# Fitting a nanobody to a halobacterial winged-helix protein

## The starting interface

The starting design is a nanobody modelled against an F-93 winged-helix domain-containing protein from Halobacteria. It sits across a target helix and reaches over to the target's N-terminal tail. The target sequence may represent just one domain of that protein.

Target: MALVDERKVQVLDYIHDNEPITGYDIASDKDNDIDYTQSYIYDVLGELEDEGMIEVADREPEGRKRVHYQLTENGRLLLEALDRIDP

Starting nanobody: QVQLQESGGGLVQAGGSLRLSCAASGSIYSNSLVGWYRQAPGKLRELVAAITSLGVTTYADSVKGRFTISRDNAKNTVYLQMNSLKAEDTAVYYCNALKIIDGESYRYWGQGTQVTVSS

The two are predicted to dock like this:
């Protein structure tokens, strides 16, 4: 049974404010409130995707082939239930 | 449209257990979240636990390890199992459904059920 804790809520909040966004951009933003190592961010993103909270919005066709994420409808509903976003 | 009916509230001694039920009259199978909120006298309503249509859960810190939210899709019902109850858990508990319809979210509230924990 999957659980969304505060660390995951912080990542969902950040994606909501900045979507579509890459894991690299999340891990590289020194001004965000997320206190994670770079490798930990990718682990959290993978968990959120598996849980259906975020989804791939776009893939870069060339170069580093980075993945852009956005919230799913379920991710938005969770943030709304937590009063993090308005309807 | 979704209508919600809570049941299972009552008076219980500290350390005891109760199971709340939230029966829905409309579909909560997809693009929805059901949450249990509570409100004690003189306090703001707070989220206690929520479960998405995919089974993903979240809990308030104050109830983690004591409360379990679950869903039974065949009965269109969401449950809150409350164990190790404390006096501070005394409140009216409200079921709330958030559902996306045509790209917009809507909230539906039950009437509430009283939980009273005596010491």
């Amino acid at each position: 049974m999957a659980l969304v804790d505060e660390r995951k809520v912080q990542v969902l909040d950040y994606i909501h404010d900045n979507e579509p966004i890459t894991g690299y951009d999340i891990a590289s933003d020194k001004d965000n409130d997320i206190d994670y190592t770079q490798s930990y961010i990718y682990d959290v993103l993978g968990e959120l995707e598996d849980e259906g909270m975020i989804e791939v919005a776009d893939r870069e066709p060339e170069g580093r082939k980075r993945v852009h994420y956005q919230l799913t409808e379920n991710g938005r509903l969770l943030l709304e239930a937590l009063d993090r976003i308005d309807p | 449209q979704v209508q919600l009916q809570e049941s299972g509230g009552g008076l219980v001694q500290a350390g005891g257990s109760l199971r709340l039920s939230c029966a829905a009259s409309g579909s909560i199978y997809s693009n929805s979240l059901v949450g249990w909120y509570r409100q004690a006298p003189g306090k703001l309503r707070e989220l206690v636990a929520a479960i998405t249509s995919l089974g993903v859960t979240t809990y308030a810190d104050s109830v983690k390890g004591r409360f379990t939210i679950s869903r039974d899709n065949a009965k269109n019902t969401v449950y809150l199992q409350m164990n190790s109850l404390k006096a501070e858990d005394t409140a009216v508990y409200y079921c709330n459904a958030l559902k996306i319809i045509d790209g917009e979210s809507y909230r539906y509230w039950g009437q509430g059920t009283q939980v009273t924990v005596s010491s």

All structures and outcomes here are computed predictions of the interface, and none has been tested by experiment. Residues are numbered sequentially along each chain, without an antibody numbering scheme.

Along the helix, binder residues Leu33, Leu47, Leu98 and Ile100 cover a largely nonpolar patch built around target Leu77, Leu78, Ala81 and Leu82. Polar contacts surround it. Binder Asn31 and Ser105 hydrogen-bond to target Glu73 and Glu80, respectively, and binder Tyr37 bonds to the backbone of target Ala81. Binder Arg107 bonds to the backbone of target Glu80 and forms a salt bridge with target Asp83.

At the tail, binder residues 56 to 59 of the CDR2 loop run alongside target Met1 to Val4, joined by backbone hydrogen bonds and side-chain packing. Each round makes one or more swaps in the running best, which begins as this design.

## The N-terminal tail and the edge of the helix

Round 1 tries Gly55Asp in CDR2, where the glycine only grazes target Met1 and Ala2. The variant comes out ahead in the prediction and becomes the running best. Asp55 touches the same residues just as lightly, so contacts do not explain the gain. Its negative charge may suit the nearby amino terminus of the target, or it may steady the turn of the loop.

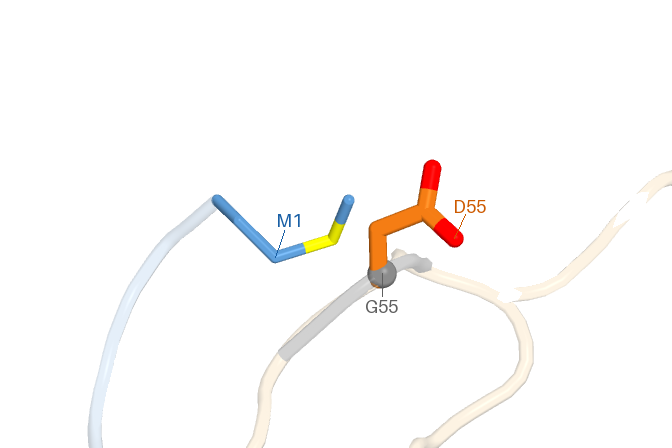
Gly55Asp beside target Met1, with the old side chain in gray, the new one in orange and target residues in blue. Here and below, any dashes link polar atoms that lie close in one sampled model; the text follows the consensus of the predictions, so the two can differ.

Round 2 makes Ser105Arg in CDR3, replacing the serine that hydrogen-bonds to target Glu80. The prediction puts this design behind, so serine stays. The arginine forms salt bridges with target Glu73 and Glu80 and rests against Pro87, but it also approaches the positive charge of target Arg76. Meanwhile binder Arg107 loses its bond to the Glu80 backbone. The repulsion and the lost bond probably outweigh the new salt bridges.

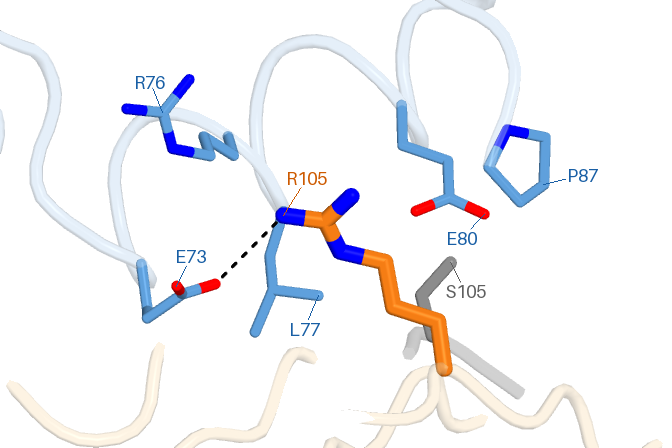
Ser105Arg with target Glu73, Arg76, Leu77, Glu80 and Pro87.

In round 3 the swap is Ile100Met, at a CDR3 position lying against target Glu73 and Leu77. It comes out ahead and is carried forward. Methionine keeps the same partners, so any advantage presumably lies in the fit. An unbranched, flexible side chain may settle along the helix more easily than isoleucine, which branches close to the backbone.

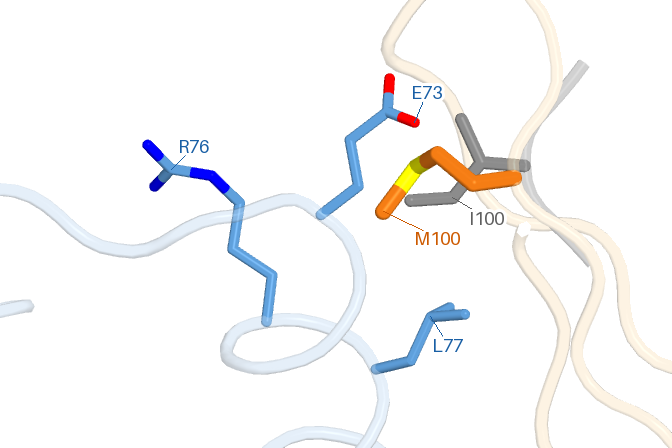
Ile100Met with target Glu73, Arg76 and Leu77.

Round 4 tests Ile51Trp in CDR2, where the isoleucine of the running best touches target Met1. The variant falls far behind and is dropped. Tryptophan still reaches Met1, but binder Leu33 loses its contact with target Leu77. Position 51 usually points partly into a nanobody's core, so the bulky ring may displace neighbors that face the helix.

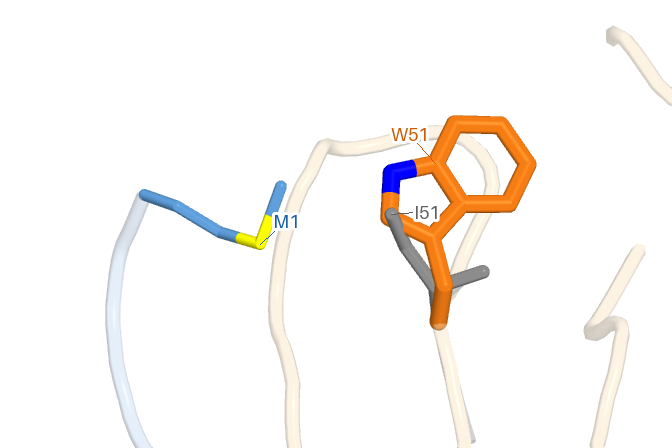
Ile51Trp next to target Met1.

Round 5 brings Thr57Phe. The threonine lies against target Met1, pairs its backbone with those of Ala2 and Val4, and adds a side-chain hydrogen bond to the Ala2 backbone. The two designs come out about level, and the running best is unchanged.

Phenylalanine keeps the backbone pairing and trades the side-chain bond for packing across target Met1, Ala2 and Leu3. Nearby, binder Leu54 settles onto target Asn74, and binder Asp55 moves onto Met1 as Ile51 leaves it. Gains and losses seem to cancel, suggesting that the threonine hydroxyl is replaceable.

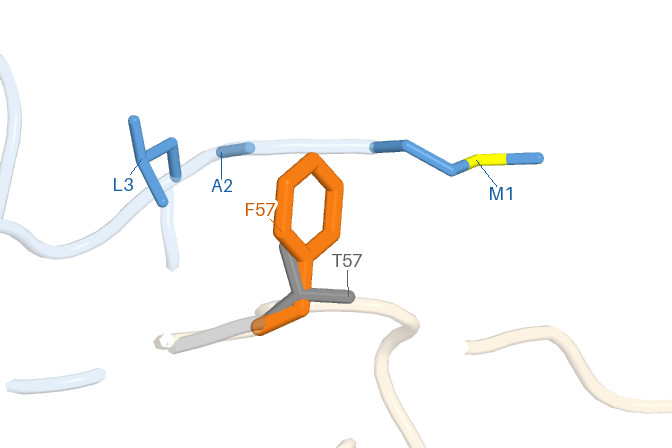
Thr57Phe alongside target Met1, Ala2 and Leu3.

## The helix face and its surrounding hydrogen bonds

Round 6 makes Leu98Tyr in CDR3, at a leucine seated on target Glu80 and Ala81. This design lands far behind in the prediction and is set aside. It cannot be placed reliably on the target, so there are no new contacts to read. A plausible explanation is that the binder approaches the small Ala81 too closely to leave room for a long aromatic side chain with a polar tip.

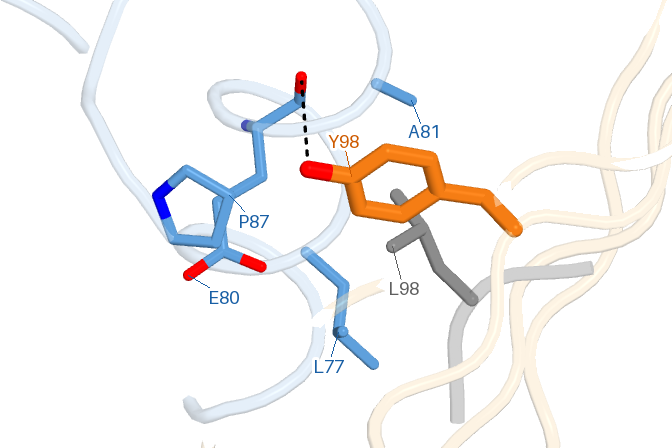
Leu98Tyr with target Leu77, Glu80, Ala81 and Pro87.

Round 7 combines Leu33Phe with Thr57Asn. Binder Leu33, in CDR1, covers target Leu77, Leu78 and Ala81, while Thr57 holds the tail at Met1, Ala2 and Val4. The pair comes out far behind, and neither swap is kept. No dependable binding arrangement emerges. Phenylalanine may crowd the helix, and asparagine may be less suited to an extended backbone, but their effects cannot be separated here.

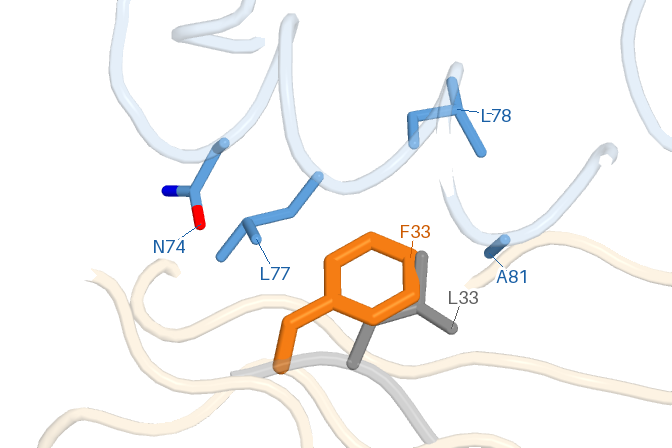
Leu33Phe with target Asn74, Leu77, Leu78 and Ala81.

Round 8 introduces Asn31Thr, Val56Leu and Thr57Asn together. Beforehand, binder Asn31 bonds to target Glu73, Val56 nestles among target Val4, Glu51 and Met53, and Thr57 pairs with the tail. The prediction leaves the variant far behind the running best, which stands.

Neither Thr31 nor Asn57 holds a steady contact, and Leu56 keeps target Glu51 and Met53 but loses Val4. Binder Thr58 loses both its bond to the Val4 backbone and its packing against target Leu78, and binder Ile51 comes off Met1. Binder Ser53 does gain a hydrogen bond to target Asn74. The likely problem is that CDR2 peels away from the tail. Asn57 is a suspect, being shared with round 7, though it is not isolated in either round.

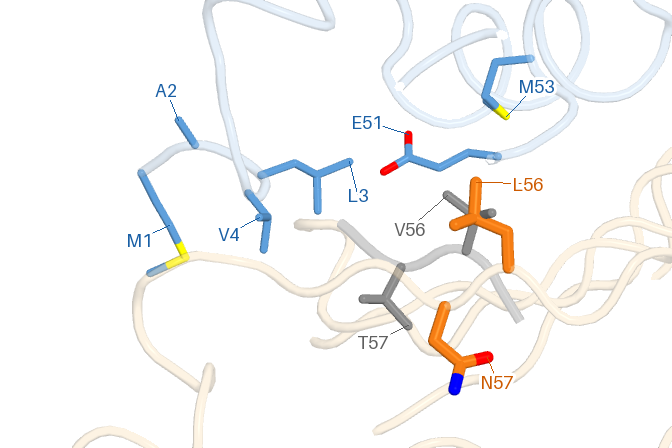
Val56Leu and Thr57Asn with target Met1 to Val4, Glu51 and Met53.

Round 9 pairs Thr57Val with Arg107Met. The threonine bonds to the tail, and the arginine bonds to the backbone of target Glu80. This combination trails far behind and is discarded. Its position on the target is too uncertain to assign contacts. Each swap removes a side chain that donates a hydrogen bond to the target backbone, and this round alone cannot say which loss matters.

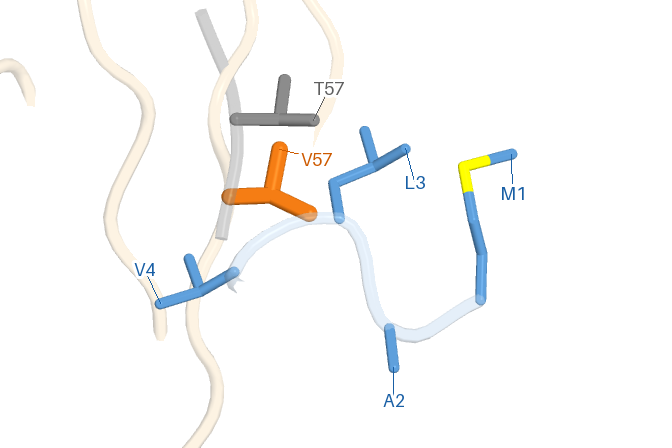
Thr57Val beside target Met1, Ala2, Leu3 and Val4.

Round 10 tries Ser105Gly, removing the side chain that bonds to target Glu80. The design comes out far behind, so Ser105 remains. The prediction finds no trustworthy placement for the variant. Glycine offers no hydroxyl and probably loosens CDR3 as well. Read with the arginine in round 2, this suggests that the position suits a small polar side chain.

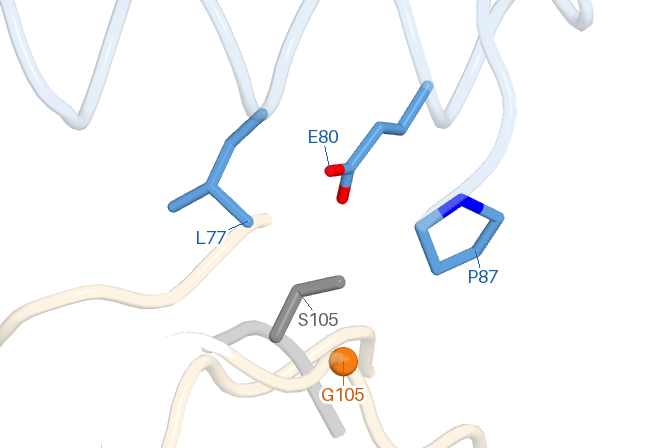
Ser105Gly with target Leu77, Glu80 and Pro87.

## CDR2 between the tail and the helix

Round 11 revisits the CDR2 turn with Asp55Val, where the aspartate brushes target Met1 and Ala2. Valine comes out behind, and aspartate is retained. The faint contacts persist, although binder Ile51 no longer rests on Met1. Aspartate has now outperformed both glycine and valine, which fits a benefit from its charge or from its effect on the shape of the turn.

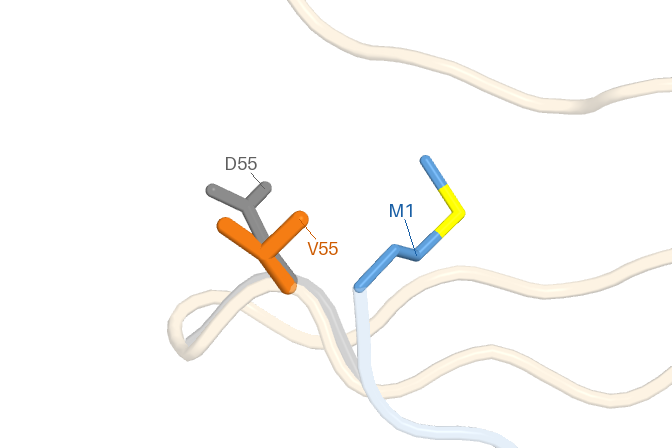
Asp55Val near target Met1.

In round 12, Thr52Trp and Ser53Phe arrive together. Binder Thr52 makes only glancing contact with target Met53 and Asn74, as does binder Ser53 with Asn74. The prediction places the variant far behind, and both swaps are dropped. No well-defined complex is obtained. Adjacent aromatic rings may be too much for this gap, since light contact need not mean spare room, but either swap could be responsible.

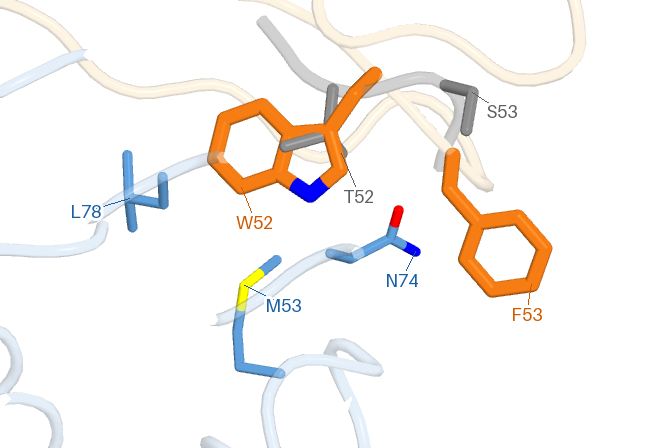
Thr52Trp and Ser53Phe with target Met53, Asn74 and Leu78.

Round 13 combines Thr57Val with Glu104Arg. Thr57 has its familiar contacts with target Met1, Ala2 and Val4, while Glu104 in CDR3 has no lasting contact with the target. The pair comes out ahead, and both swaps enter the running best.

Val57 preserves the backbone pairing and the contact with Met1. It gives up the side-chain hydrogen bond and gains packing against target Leu3. Valine resembles threonine in shape and favors extended strands, which may suit this nonpolar tail. Arg104 finds no steady partner, though the charge reversal could help at a distance against an acidic target. Neither swap can take sole credit. Because valine is tolerated here, suspicion for round 9 shifts toward Arg107Met.

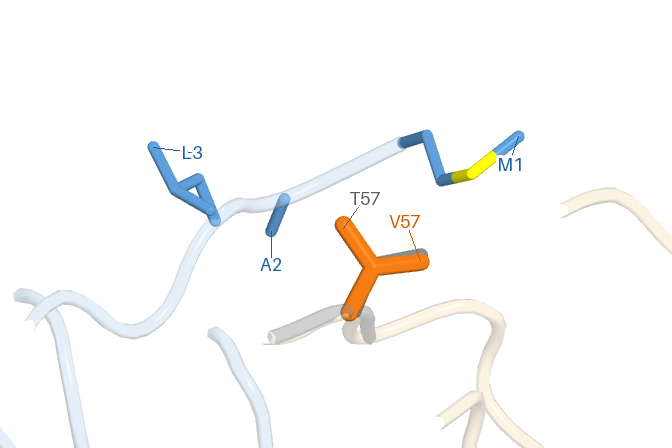
Thr57Val with target Met1, Ala2 and Leu3.

## CDR1 and the tip of CDR2

Round 14 makes Leu33Met, at the residue covering target Leu77, Leu78 and Ala81. It falls behind in the prediction, so leucine stays. Methionine reaches the same target residues, but binder Leu47 in the framework loses contact with Ala81. The longer side chain may alter how the helix is seated. Although methionine helps at position 100, this site seems to prefer the compact branching of leucine.

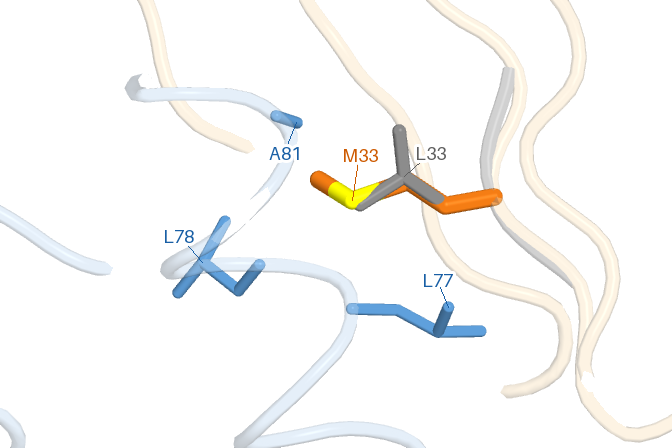
Leu33Met with target Leu77, Leu78 and Ala81.

Round 15 tests Ser53Ala, at a serine that just reaches target Asn74. The variant comes out neither ahead nor behind, and the running best keeps its serine. Alanine makes no steady contact, which suggests that the hydroxyl contributes little in this design.

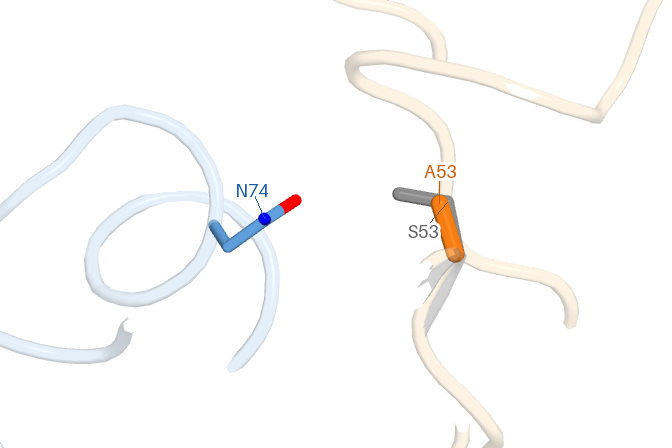
Ser53Ala near target Asn74.

Round 16 moves next door with Leu54Trp. The leucine skims target Glu51, Gly52 and Asn74. This swap puts the design behind and is not kept. Tryptophan lies more fully against Glu51 and Gly52, so the contacts alone do not account for the result. Covering a charged side chain and polar backbone with a large ring may cost more than the packing returns.

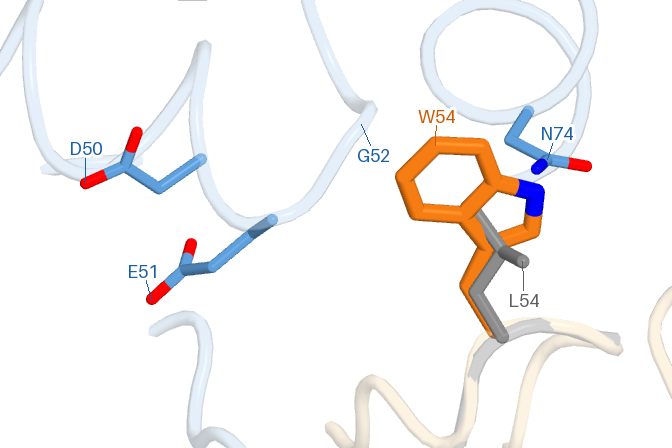
Leu54Trp with target Asp50, Glu51, Gly52 and Asn74.

Round 17 makes Asn31Glu, Leu33Glu and Val56Tyr. Binder Asn31 bonds to target Glu73, Leu33 sits on the nonpolar helix patch, and Val56 lies where the tail meets target Glu51 and Met53. The variant comes out far behind and is rejected. It has no reliable pose, so any explanation rests on general chemistry. Glu31 could repel Glu73, Glu33 would put a charge against leucines, and Tyr56 may be too large for its site.

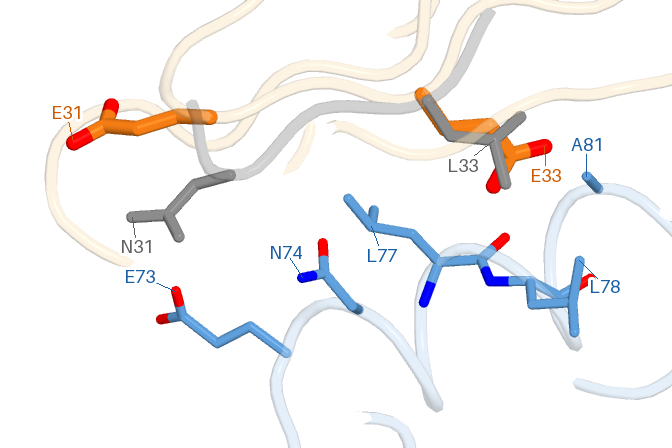
Leu33Glu and Asn31Glu, laid onto the earlier design's pose, with target Glu73, Asn74, Leu77, Leu78 and Ala81.

Round 18 changes CDR1 with Ile28Val, Asn31Gly and Val34Met. Of the old residues, only Asn31 steadily engages the target, through its bond to Glu73. The prediction puts this variant ahead, and all three swaps are carried forward.

None of the new residues makes a steady target contact. Elsewhere, binder Thr52 now rests against target Asn74, and binder Met100 reaches target Arg76. The benefit is probably indirect, with a reshaped CDR1 letting the neighboring loops settle closer. It cannot be assigned to one swap, but the bond to Glu73 appears dispensable in this setting.

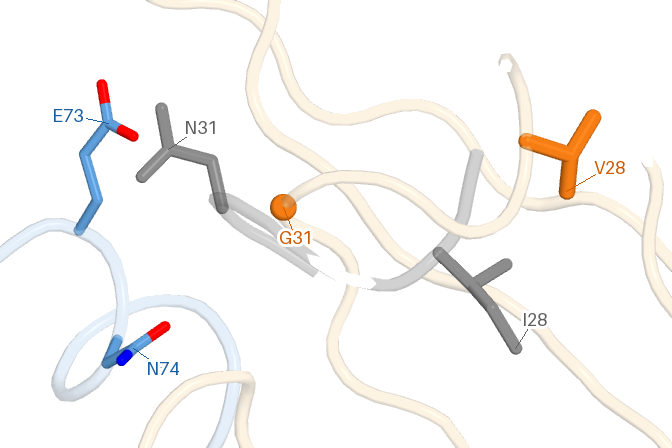
Asn31Gly and Ile28Val with target Glu73 and Asn74.

## The whole interface

The best design overall is the one from round 18, which comes out far ahead of the start and has a confidently predicted interface. It carries Ile28Val, Asn31Gly, Val34Met, Gly55Asp, Thr57Val, Ile100Met and Glu104Arg.

Final nanobody: QVQLQESGGGLVQAGGSLRLSCAASGSVYSGSLMGWYRQAPGKLRELVAAITSLDVVTYADSVKGRFTISRDNAKNTVYLQMNSLKAEDTAVYYCNALKMIDGRSYRYWGQGTQVTVSS

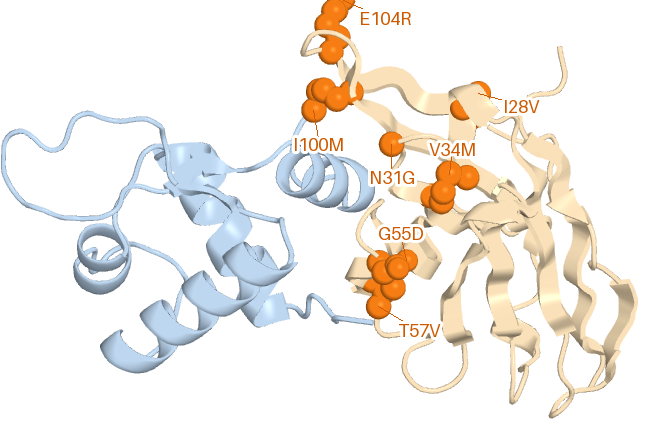
The whole final complex, with the target in pale blue, the binder in pale orange and side chains that differ from the start as orange spheres.

On the helix, the predictions favor medium-sized nonpolar side chains. Binder leucines at 33, 47 and 98 cover target Leu77, Leu78, Ala81 and Leu82, and a flexible methionine at 100 lies along target Glu73, Arg76 and Leu77. Around this patch, binder Tyr37 and Arg107 bond to the target backbone, and the small, polar Ser105 bonds to target Glu80. The case for Ser105 rests on single swaps, that for Arg107 is indirect, and Tyr37 and Leu47 are never varied.

At the tail, the predictions favor an extended CDR2 strand that keeps its hydrogen bonds to the backbone of target Ala2 and Val4. Binder Val56, Val57, Thr58 and Tyr59 supply the packing. Position 57 accepts threonine, phenylalanine or valine in designs that preserve the backbone pairing, and aspartate is the best residue tried at 55.

The predictions argue against large aromatic residues at binder positions 51, 54 and 98, or at 52 and 53 together. They also disfavor methionine at 33, arginine or glycine at 105 and, with less certainty, phenylalanine or glutamate at 33 and asparagine at 57. What they favor against this target is a close aliphatic fit on the helix and an intact strand along the tail, without added bulk that disturbs either.